# Nanobody edits against a bacterial DUF4160 protein

A methionine sits on a helix of the target, a bacterial DUF4160 domain-containing protein, one turn from a phenylalanine. The pair forms a hydrophobic patch bordered by strands and loops, and the starting nanobody lies across it.

Target sequence: MKRTGAFFDHAATRTMPKLSEFYGIQIFIYGREHGIPHFHAKYQGSEIVIAIGTLAVLEGSIAGRAFGLVMEWAALHNAELSAAWAALQSGNVPARIEPLK

Starting nanobody: QVQLVESGGALVQPGGSLRLSCAASGFTPGSIMARWYRQAPGKEREWVAAILLRSGVATYEDSVKGRFTISRDDARNTVYLQMNSLKPEDTAVYYCAAMSFELDPDPGHVRVYDHWGQGTQVTVSS

In silico complex, binder last:
Amino acid sequence: MKRTGAFFDHAATRTMPKLSEFYGIQIFIYGREHGIPHFHAKYQGSEIVIAIGTLAVLEGSIAGRAFGLVMEWAALHNAELSAAWAALQSGNVPARIEPLK
Amino acid sequence: QVQLVESGGALVQPGGSLRLSCAASGFTPGSIMARWYRQAPGKEREWVAAILLRSGVATYEDSVKGRFTISRDDARNTVYLQMNSLKPEDTAVYYCAAMSFELDPDPGHVRVYDHWGQGTQVTVSS
């Protein structure tokens, strides 16, 4: 995310619902994104993009403790993540997902 | 270093069952998850199922849900894929993969990598 200016309007037109938050980690999904279903996790200024279903790391990195927590959470809530992706692709508001306990 | 060896591939009739094994030499402290993939002739490799090595929570590709079960045996460092109600379209080479991470020296972020087995052939045919 290194571009700015009129360009930054890409970010302004994108929906970014926060699906969950736990232990300082924020989970969200971007609207208008193409490709395989995926979600984003942010932690202390870093960001990682992870595929829904496979849980493959697509892009980015976060601290190891946060990574482990995100992976556990995403596996537990994988069906809800898929539903959130589908809802957002259909122009609907995705449901919030329970935090990792 | 993790080494993975798949076994259990065979020729089976439609409707049959088969269990694949993926034996690991030893999962590392950074091993997070094991996955099964498959590749049919002339097609790209596709994901089938995954299991988190710590919690045992599993996820599945839609077309195998309800028919395939991924599981693990920590005592034997082995991951299994139980395949029931097999169909001709399940014919493929099945690969086991393990996702691991290590800490990047700066600033302790993860670096993720996969280890792959050699594959085992499953053929579903009359």
């Amino acid at each position: 995310m290194k571009r700015t200016g009129a360009f930054f309007d890409h970010a302004a037109t994108r929906t970014m619902p926060k699906l969950s938050e736990f232990y300082g980690i924020q989970i969200f999904i971007y609207g208008r994104e193409h490709g395989i279903p995926h979600f984003h996790a942010k932690y202390q200024g870093s960001e990682i993009v992870i595929a829904i279903g496979t849980l493959a790391v697509l892009e980015g990195s976060i601290a190891g403790r946060a990574f482990g927590l995100v992976m556990e959470w995403a596996a537990l809530h994988n069906a809800e993540l898929s539903a959130a992706w589908a809802a957002l692709q259909s122009g609907n508001v995705p449901a919030r997902i329970e935090p990792l306990k | 270093q993790v080494q993975l060896v798949e076994s259990g591939g065979a020729l089976v009739q439609p409707g049959g069952s088969l269990r694949l094994s993926c034996a690991a030499s030893g999962f590392t402290p950074g091993s997070i998850m094991a996955r099964w993939y498959r590749q049919a002739p002339g097609k790209e490799r596709e994901w089938v199922a995954a299991i988190l090595l710590r919690s045992g929570v599993a996820t599945y590709e839609d077309s195998v849900k309800g028919r395939f079960t991924i599981s693990r045996d920590d005592a034997r460092n082995t991951v299994y894929l139980q395949m029931n109600s097999l169909k001709p379209e399940d014919t493929a080479v099945y690969y086991c993969a393990a996702m691991s991470f290590e800490l990047d020296p700066d600033p302790g972020h993860v670096r993720v990598y996969d280890h792959w087995g050699q594959g085992t052939q499953v053929t579903v045919s009359s």

All structures and outcomes here are computed predictions, not measurements. Numbering runs sequentially along each chain, without an antibody scheme.

Initially, binder I32 and M33 in CDR1 rest against that methionine, target M71. CDR2 meets the helix around target E72 and A75, while CDR3 covers target F67 and the loop containing S61 and I62. Each candidate is made from, and compared with, the best design so far, called the baseline. Edits always refer to binder residues.

## 1. P107T

P107T ranks far better than the start and becomes the baseline. Neither residue at this CDR3 position keeps steady contact with the target. Nearby, binder H109 moves its hydrogen bond from target S46 to S61 and meets A63, while binder V110 loses its backbone bond to S61. Binder I32 also reaches target F67. Removing proline's backbone constraint may let the loop settle differently.

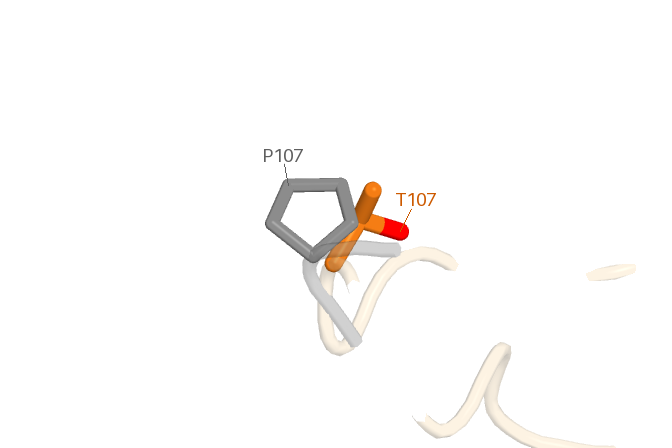
P107T, with the old side chain gray and the new one orange; target residues, blue in close-ups, are too distant to appear here. Here and below, any dashes link polar atoms that lie close in one sampled model; only those that persist from model to model count as bonds in the text.

## 2. M33Y

M33Y ranks far worse. In the baseline, this CDR1 methionine lies against target L55 and M71. Tyrosine leaves no reliable model of the complex, perhaps because its rigid ring cannot fit where a flexible chain does.

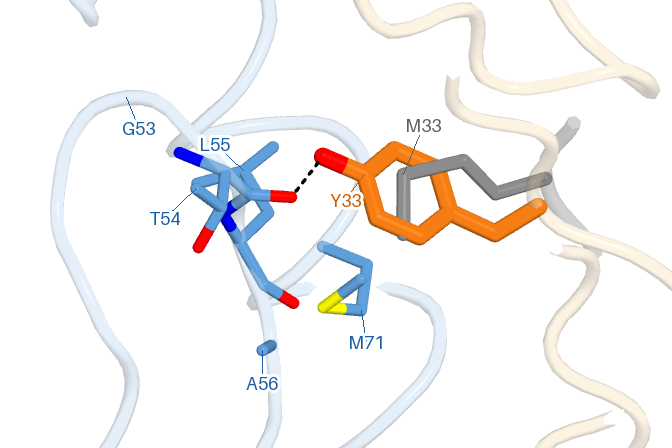
M33Y with target L55, M71 and their neighbours.

## 3. R35F+H109E

Together, R35F+H109E rank far worse. Binder R35 in CDR1 ordinarily hydrogen-bonds to the backbone of target T54 and touches A56, while binder H109 lies along target S61, I62 and A63. The edited nanobody cannot be placed with confidence. Phenylalanine lacks arginine's hydrogen-bond donors and glutamate adds negative charge, but their effects cannot be separated.

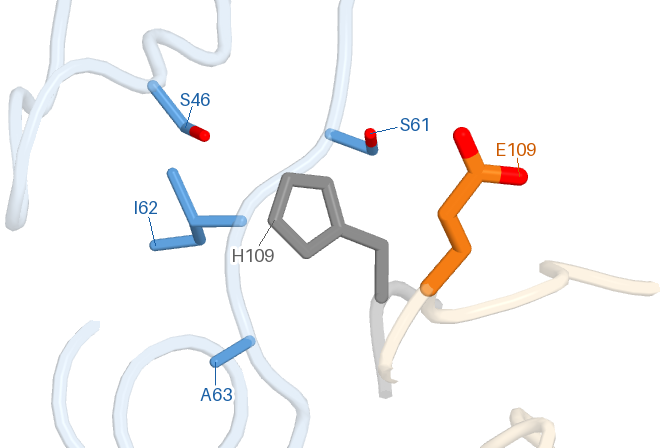
H109E beside target S46, S61, I62 and A63.

## 4. L103I+V112P

The CDR3 pair L103I+V112P ranks worse. Position 103 only grazes target G64 with either side chain. Proline at 112 keeps valine's contact with target V57 but loses F67, while binder H109 gains a hydrogen bond to target S46. Reduced cover of the aromatic ring is a plausible cost, though neither edit is isolated.

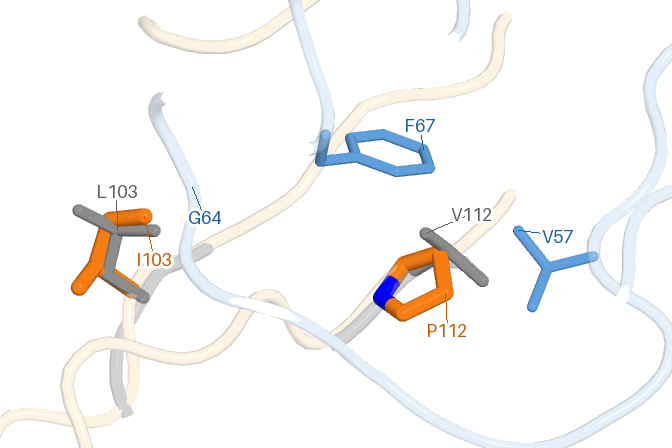
L103I+V112P with target V57, G64 and F67.

## 5. T59I+H109I

With T59I+H109I, the candidate ranks far worse. In CDR2, isoleucine 59 still touches target A75 and N78 and adds L55, but lacks the hydroxyl that bonded to the G53 backbone. Isoleucine 109 merely brushes target S61, giving up histidine's bond and packing. Binder I32 also leaves target F67. New contacts from binder F101 and V110 apparently do not compensate, and either edit could be responsible.

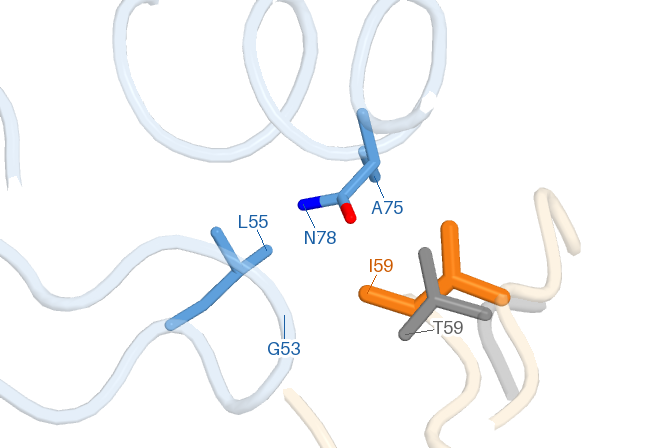
T59I among target G53, L55, A75 and N78.

## 6. H109G

H109G ranks worse. Glycine loses the side-chain hydrogen bond to target S61 and most packing along that loop. Binder G108 also loses its backbone bond to target G64, although binder F101 now touches G64 and binder V110 bonds to target S61. The combined losses may leave CDR3 less securely seated.

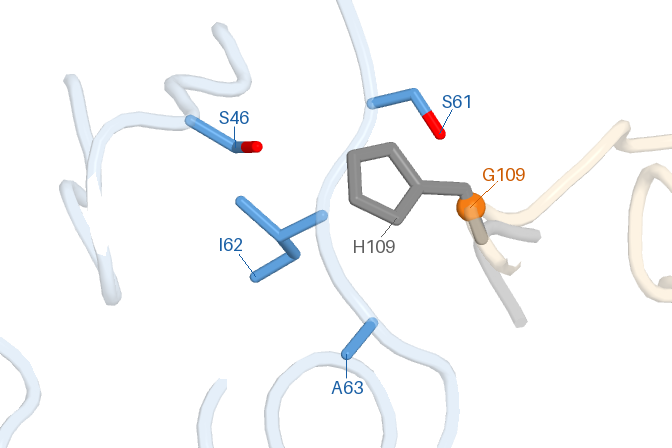
H109G beside target S46, S61, I62 and A63.

## 7. M99I

M99I ranks far worse. The baseline's CDR3 methionine rests on target M71, whereas the isoleucine candidate has no dependable predicted placement. Both are hydrophobic, so shape probably matters: isoleucine is shorter and branches close to the backbone.

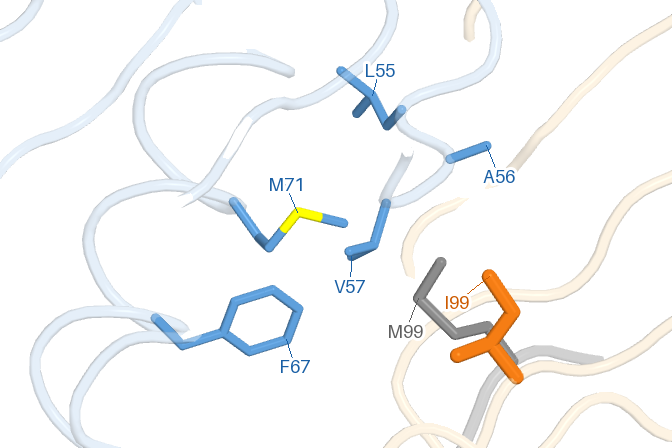
M99I with target L55, A56, V57, F67 and M71.

## 8. M99Q

M99Q ranks far worse than the baseline. Glutamine leaves target M71 for A56 and V57, hydrogen-bonding to the latter's backbone. Binder M33 also loses target M71, binder R35 loses its bond to target T54, and CDR2 contacts shift. A polar tip seems to favor different partners, at the expense of the surrounding interface.

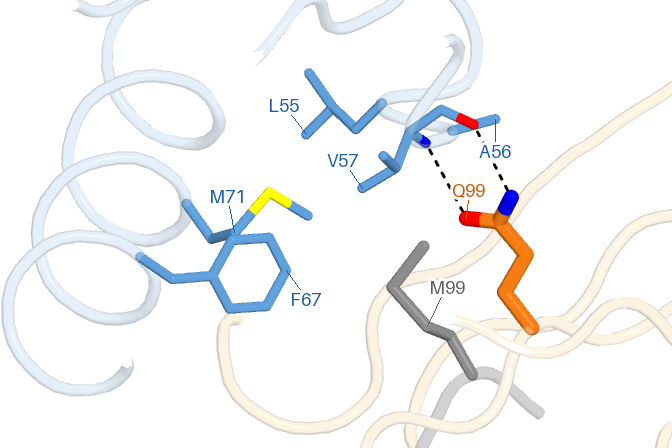
M99Q with target A56, V57, M71 and their neighbours.

## 9. R35K+R54F

The candidate carrying R35K+R54F ranks worse. Lysine 35 preserves the positive charge and the bond to the target T54 backbone, but no longer touches A56. Binder position 54 in CDR2 only skims target E72 either way. Lost arginine packing could explain the drop, though R54F may contribute.

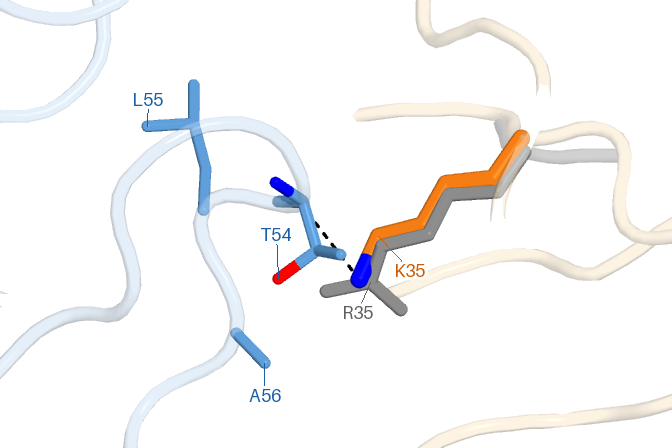
R35K next to target T54, L55 and A56.

## 10. P29S+G108D

P29S+G108D ranks about the same and is not carried forward. Position 29 in CDR1 has no lasting target contact before or after. Aspartate 108 keeps glycine's bond to target G64, which joins backbone to backbone and so can survive a side-chain change.

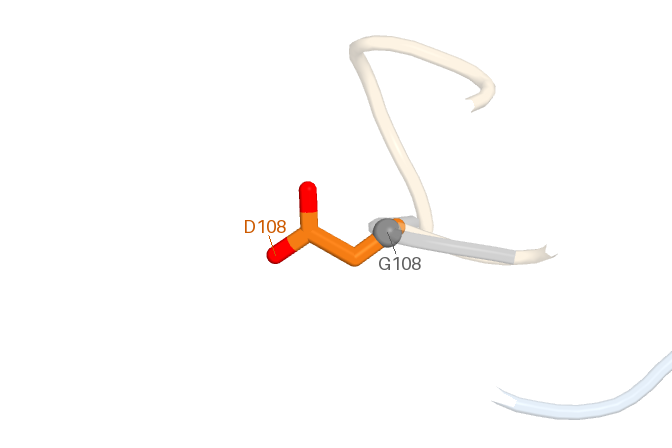
G108D, with no target residue near enough to draw.

## 11. V110L

V110L ranks far worse. This CDR3 valine pairs its backbone with that of target I62 and sets its side chain against F67. Leucine yields no trustworthy complex, suggesting that the space is too tight for a longer, differently branched side chain.

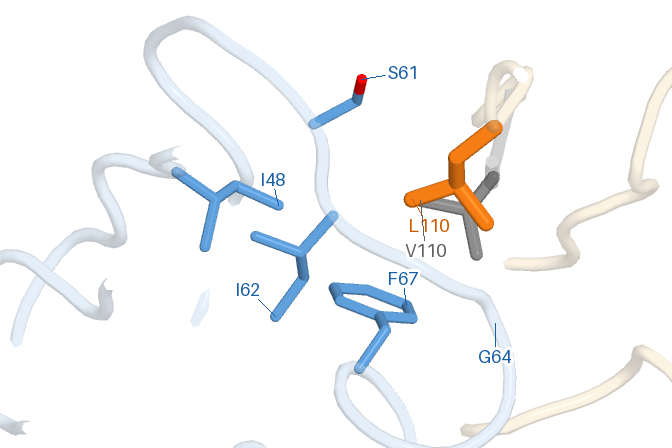
V110L among target I48, S61, I62, G64 and F67.

## 12. H109Y

With H109Y, the design ranks far worse. Tyrosine lies against target S46, S61 and I62, but loses histidine's hydrogen bond to S61 and its contact with A63. Binder V110 gains a backbone bond to target S61. The larger ring may sit awkwardly along this loop.

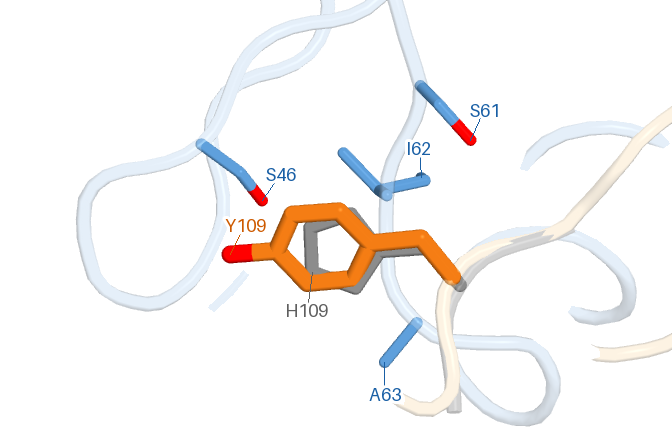
H109Y beside target S46, S61, I62 and A63.

## 13. M99V

M99V ranks worse. Valine makes no persistent target contact, and binder I32 also loses target M71. A short side chain apparently cannot span the gap that methionine fills. The contacts do not explain why valine costs less than isoleucine.

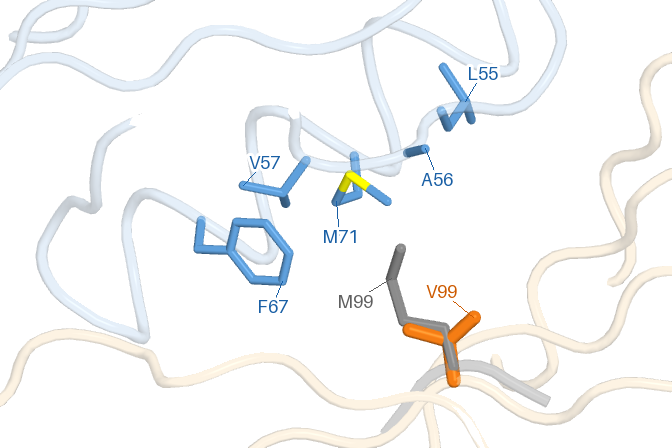
M99V with target L55, A56, V57, F67 and M71.

## 14. T59Y

T59Y ranks better and joins P107T in the baseline. Like threonine, tyrosine hydrogen-bonds to the backbone of target G53 and touches A75 and N78, but it also packs against G53 and L55. The gain probably comes from covering more surface while still satisfying the backbone partner.

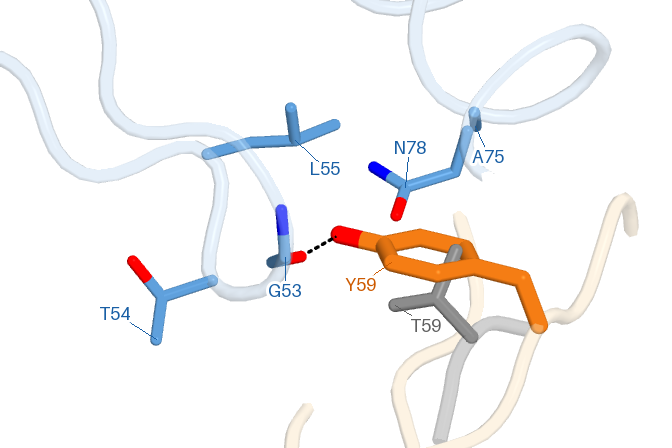
T59Y among target G53, T54, L55, A75 and N78.

## 15. M99W

M99W ranks far worse. With tryptophan replacing the methionine that meets target M71, the prediction settles on no convincing arrangement. Its broad, rigid rings are probably too bulky for this central position.

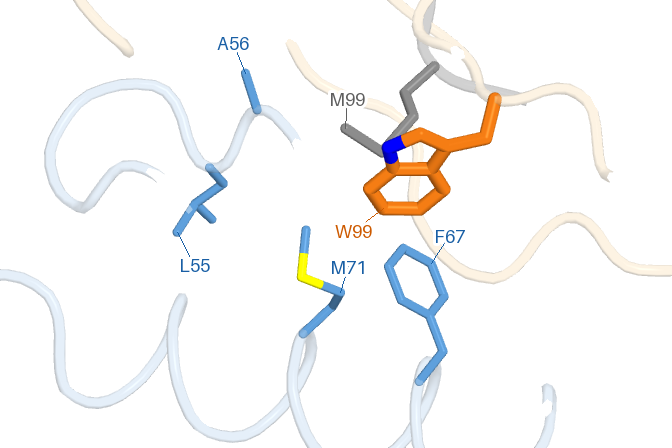
M99W with target L55, A56, F67 and M71.

## 16. V112Y

The V112Y candidate ranks far worse. Tyrosine retains valine's contacts with target V57 and F67, but losses appear elsewhere. Binder I32 leaves target M71, binder M33 leaves target L55, and binder H109 loses its bond to target S61. The added bulk may wedge the surfaces apart.

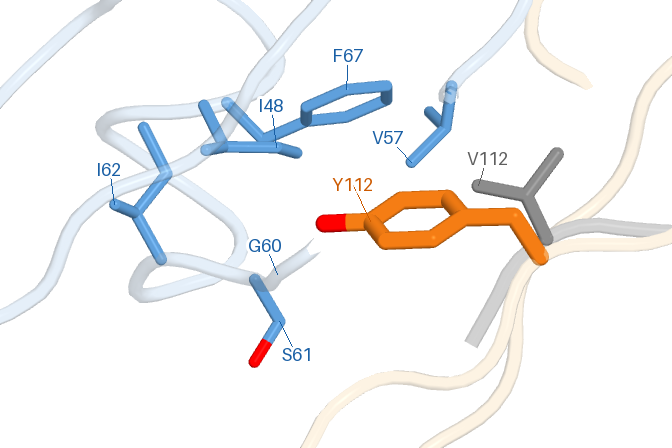
V112Y with target V57, S61, F67 and their neighbours.

## 17. G30N+S31T

G30N+S31T ranks better, and both edits enter the baseline. Neither CDR1 position holds a steady target contact before or after, so contacts do not explain the gain. One or both edits might help shape the loop leading into binder I32 and M33.

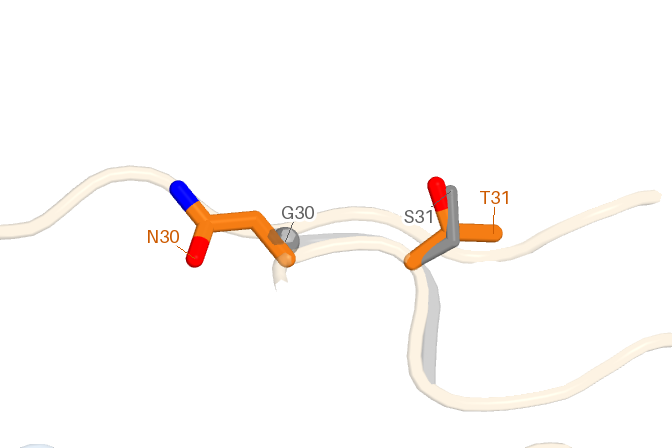
G30N+S31T, with no target residue near enough to draw.

## 18. M99T

M99T ranks far worse. Threonine loses the contact with target M71 and finds no stable replacement. Short, branched and polar, it seems poorly suited to reaching this hydrophobic patch.

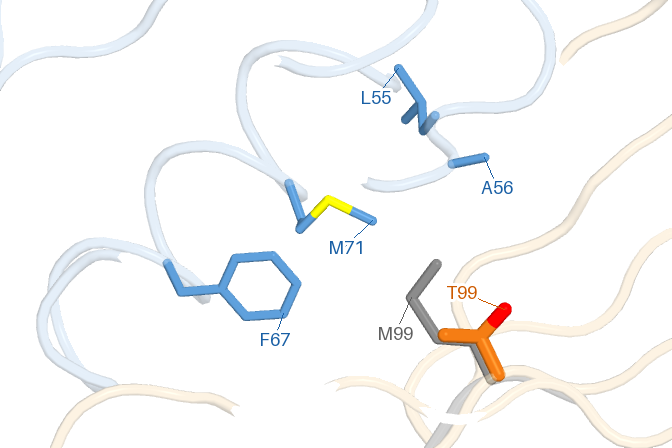
M99T with target L55, A56, F67 and M71.

## 19. H109G

On the present baseline, H109G ranks about the same and is not kept. Glycine again loses histidine's bond and only grazes target S61, I62 and A63, while binder V110 gains a backbone bond to S61. This time, binder G108 keeps its bond to target G64, which may explain the milder result. An edit's cost can depend on the rest of the design.

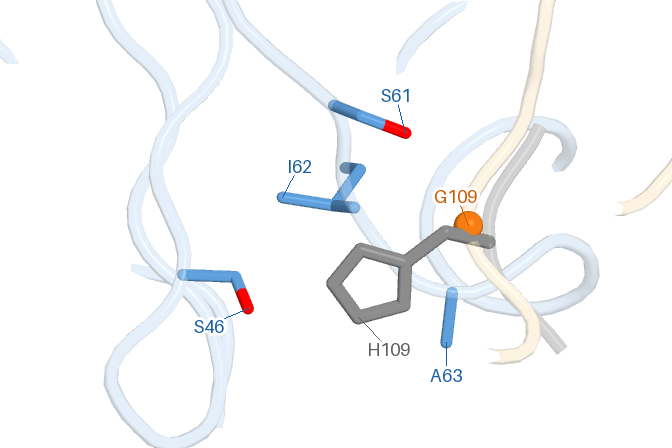
H109G beside target S46, S61, I62 and A63.

## The overall best design

The best design carries G30N+S31T+T59Y+P107T. It ranks far better than the start, and its interface is predicted with confidence.

Final sequence: QVQLVESGGALVQPGGSLRLSCAASGFTPNTIMARWYRQAPGKEREWVAAILLRSGVAYYEDSVKGRFTISRDDARNTVYLQMNSLKPEDTAVYYCAAMSFELDPDTGHVRVYDHWGQGTQVTVSS

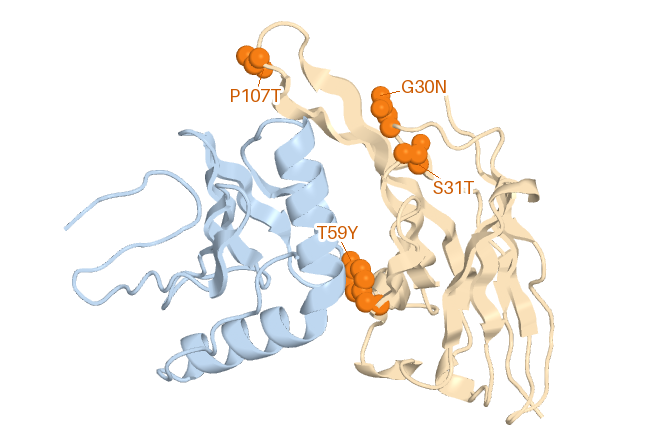
The final complex, with the target pale blue, the binder pale orange and side chains that differ from the start as orange spheres.

## What this target wants from a binder

The predictions favor closely fitted hydrophobic side chains over target L55, V57, F67 and M71, supplied by binder I32, M33, M99, V110 and V112. At 99, long, flexible methionine outranks every branched, polar or aromatic replacement tried. Methionine is also preferred to tyrosine at 33, and compact valine to larger residues at 110 and 112.

Around that core, the favored design hydrogen-bonds to the target backbone: binder R35 to T54, Y59 to G53, G108 to G64 and V110 to I62. Tyrosine at 59 combines its bond with broad packing. Binder W47, L52, S55 and V57 add contacts but are untested. At 109, histidine is favored over tyrosine, while glycine's cost depends on the background.

Loop positions without steady target contact are worth varying, as threonine at 107 and the pair at 30 and 31 show. What the predictions discourage is extra bulk in the hydrophobic core, or a shorter or more polar side chain at binder 99, opposite target M71.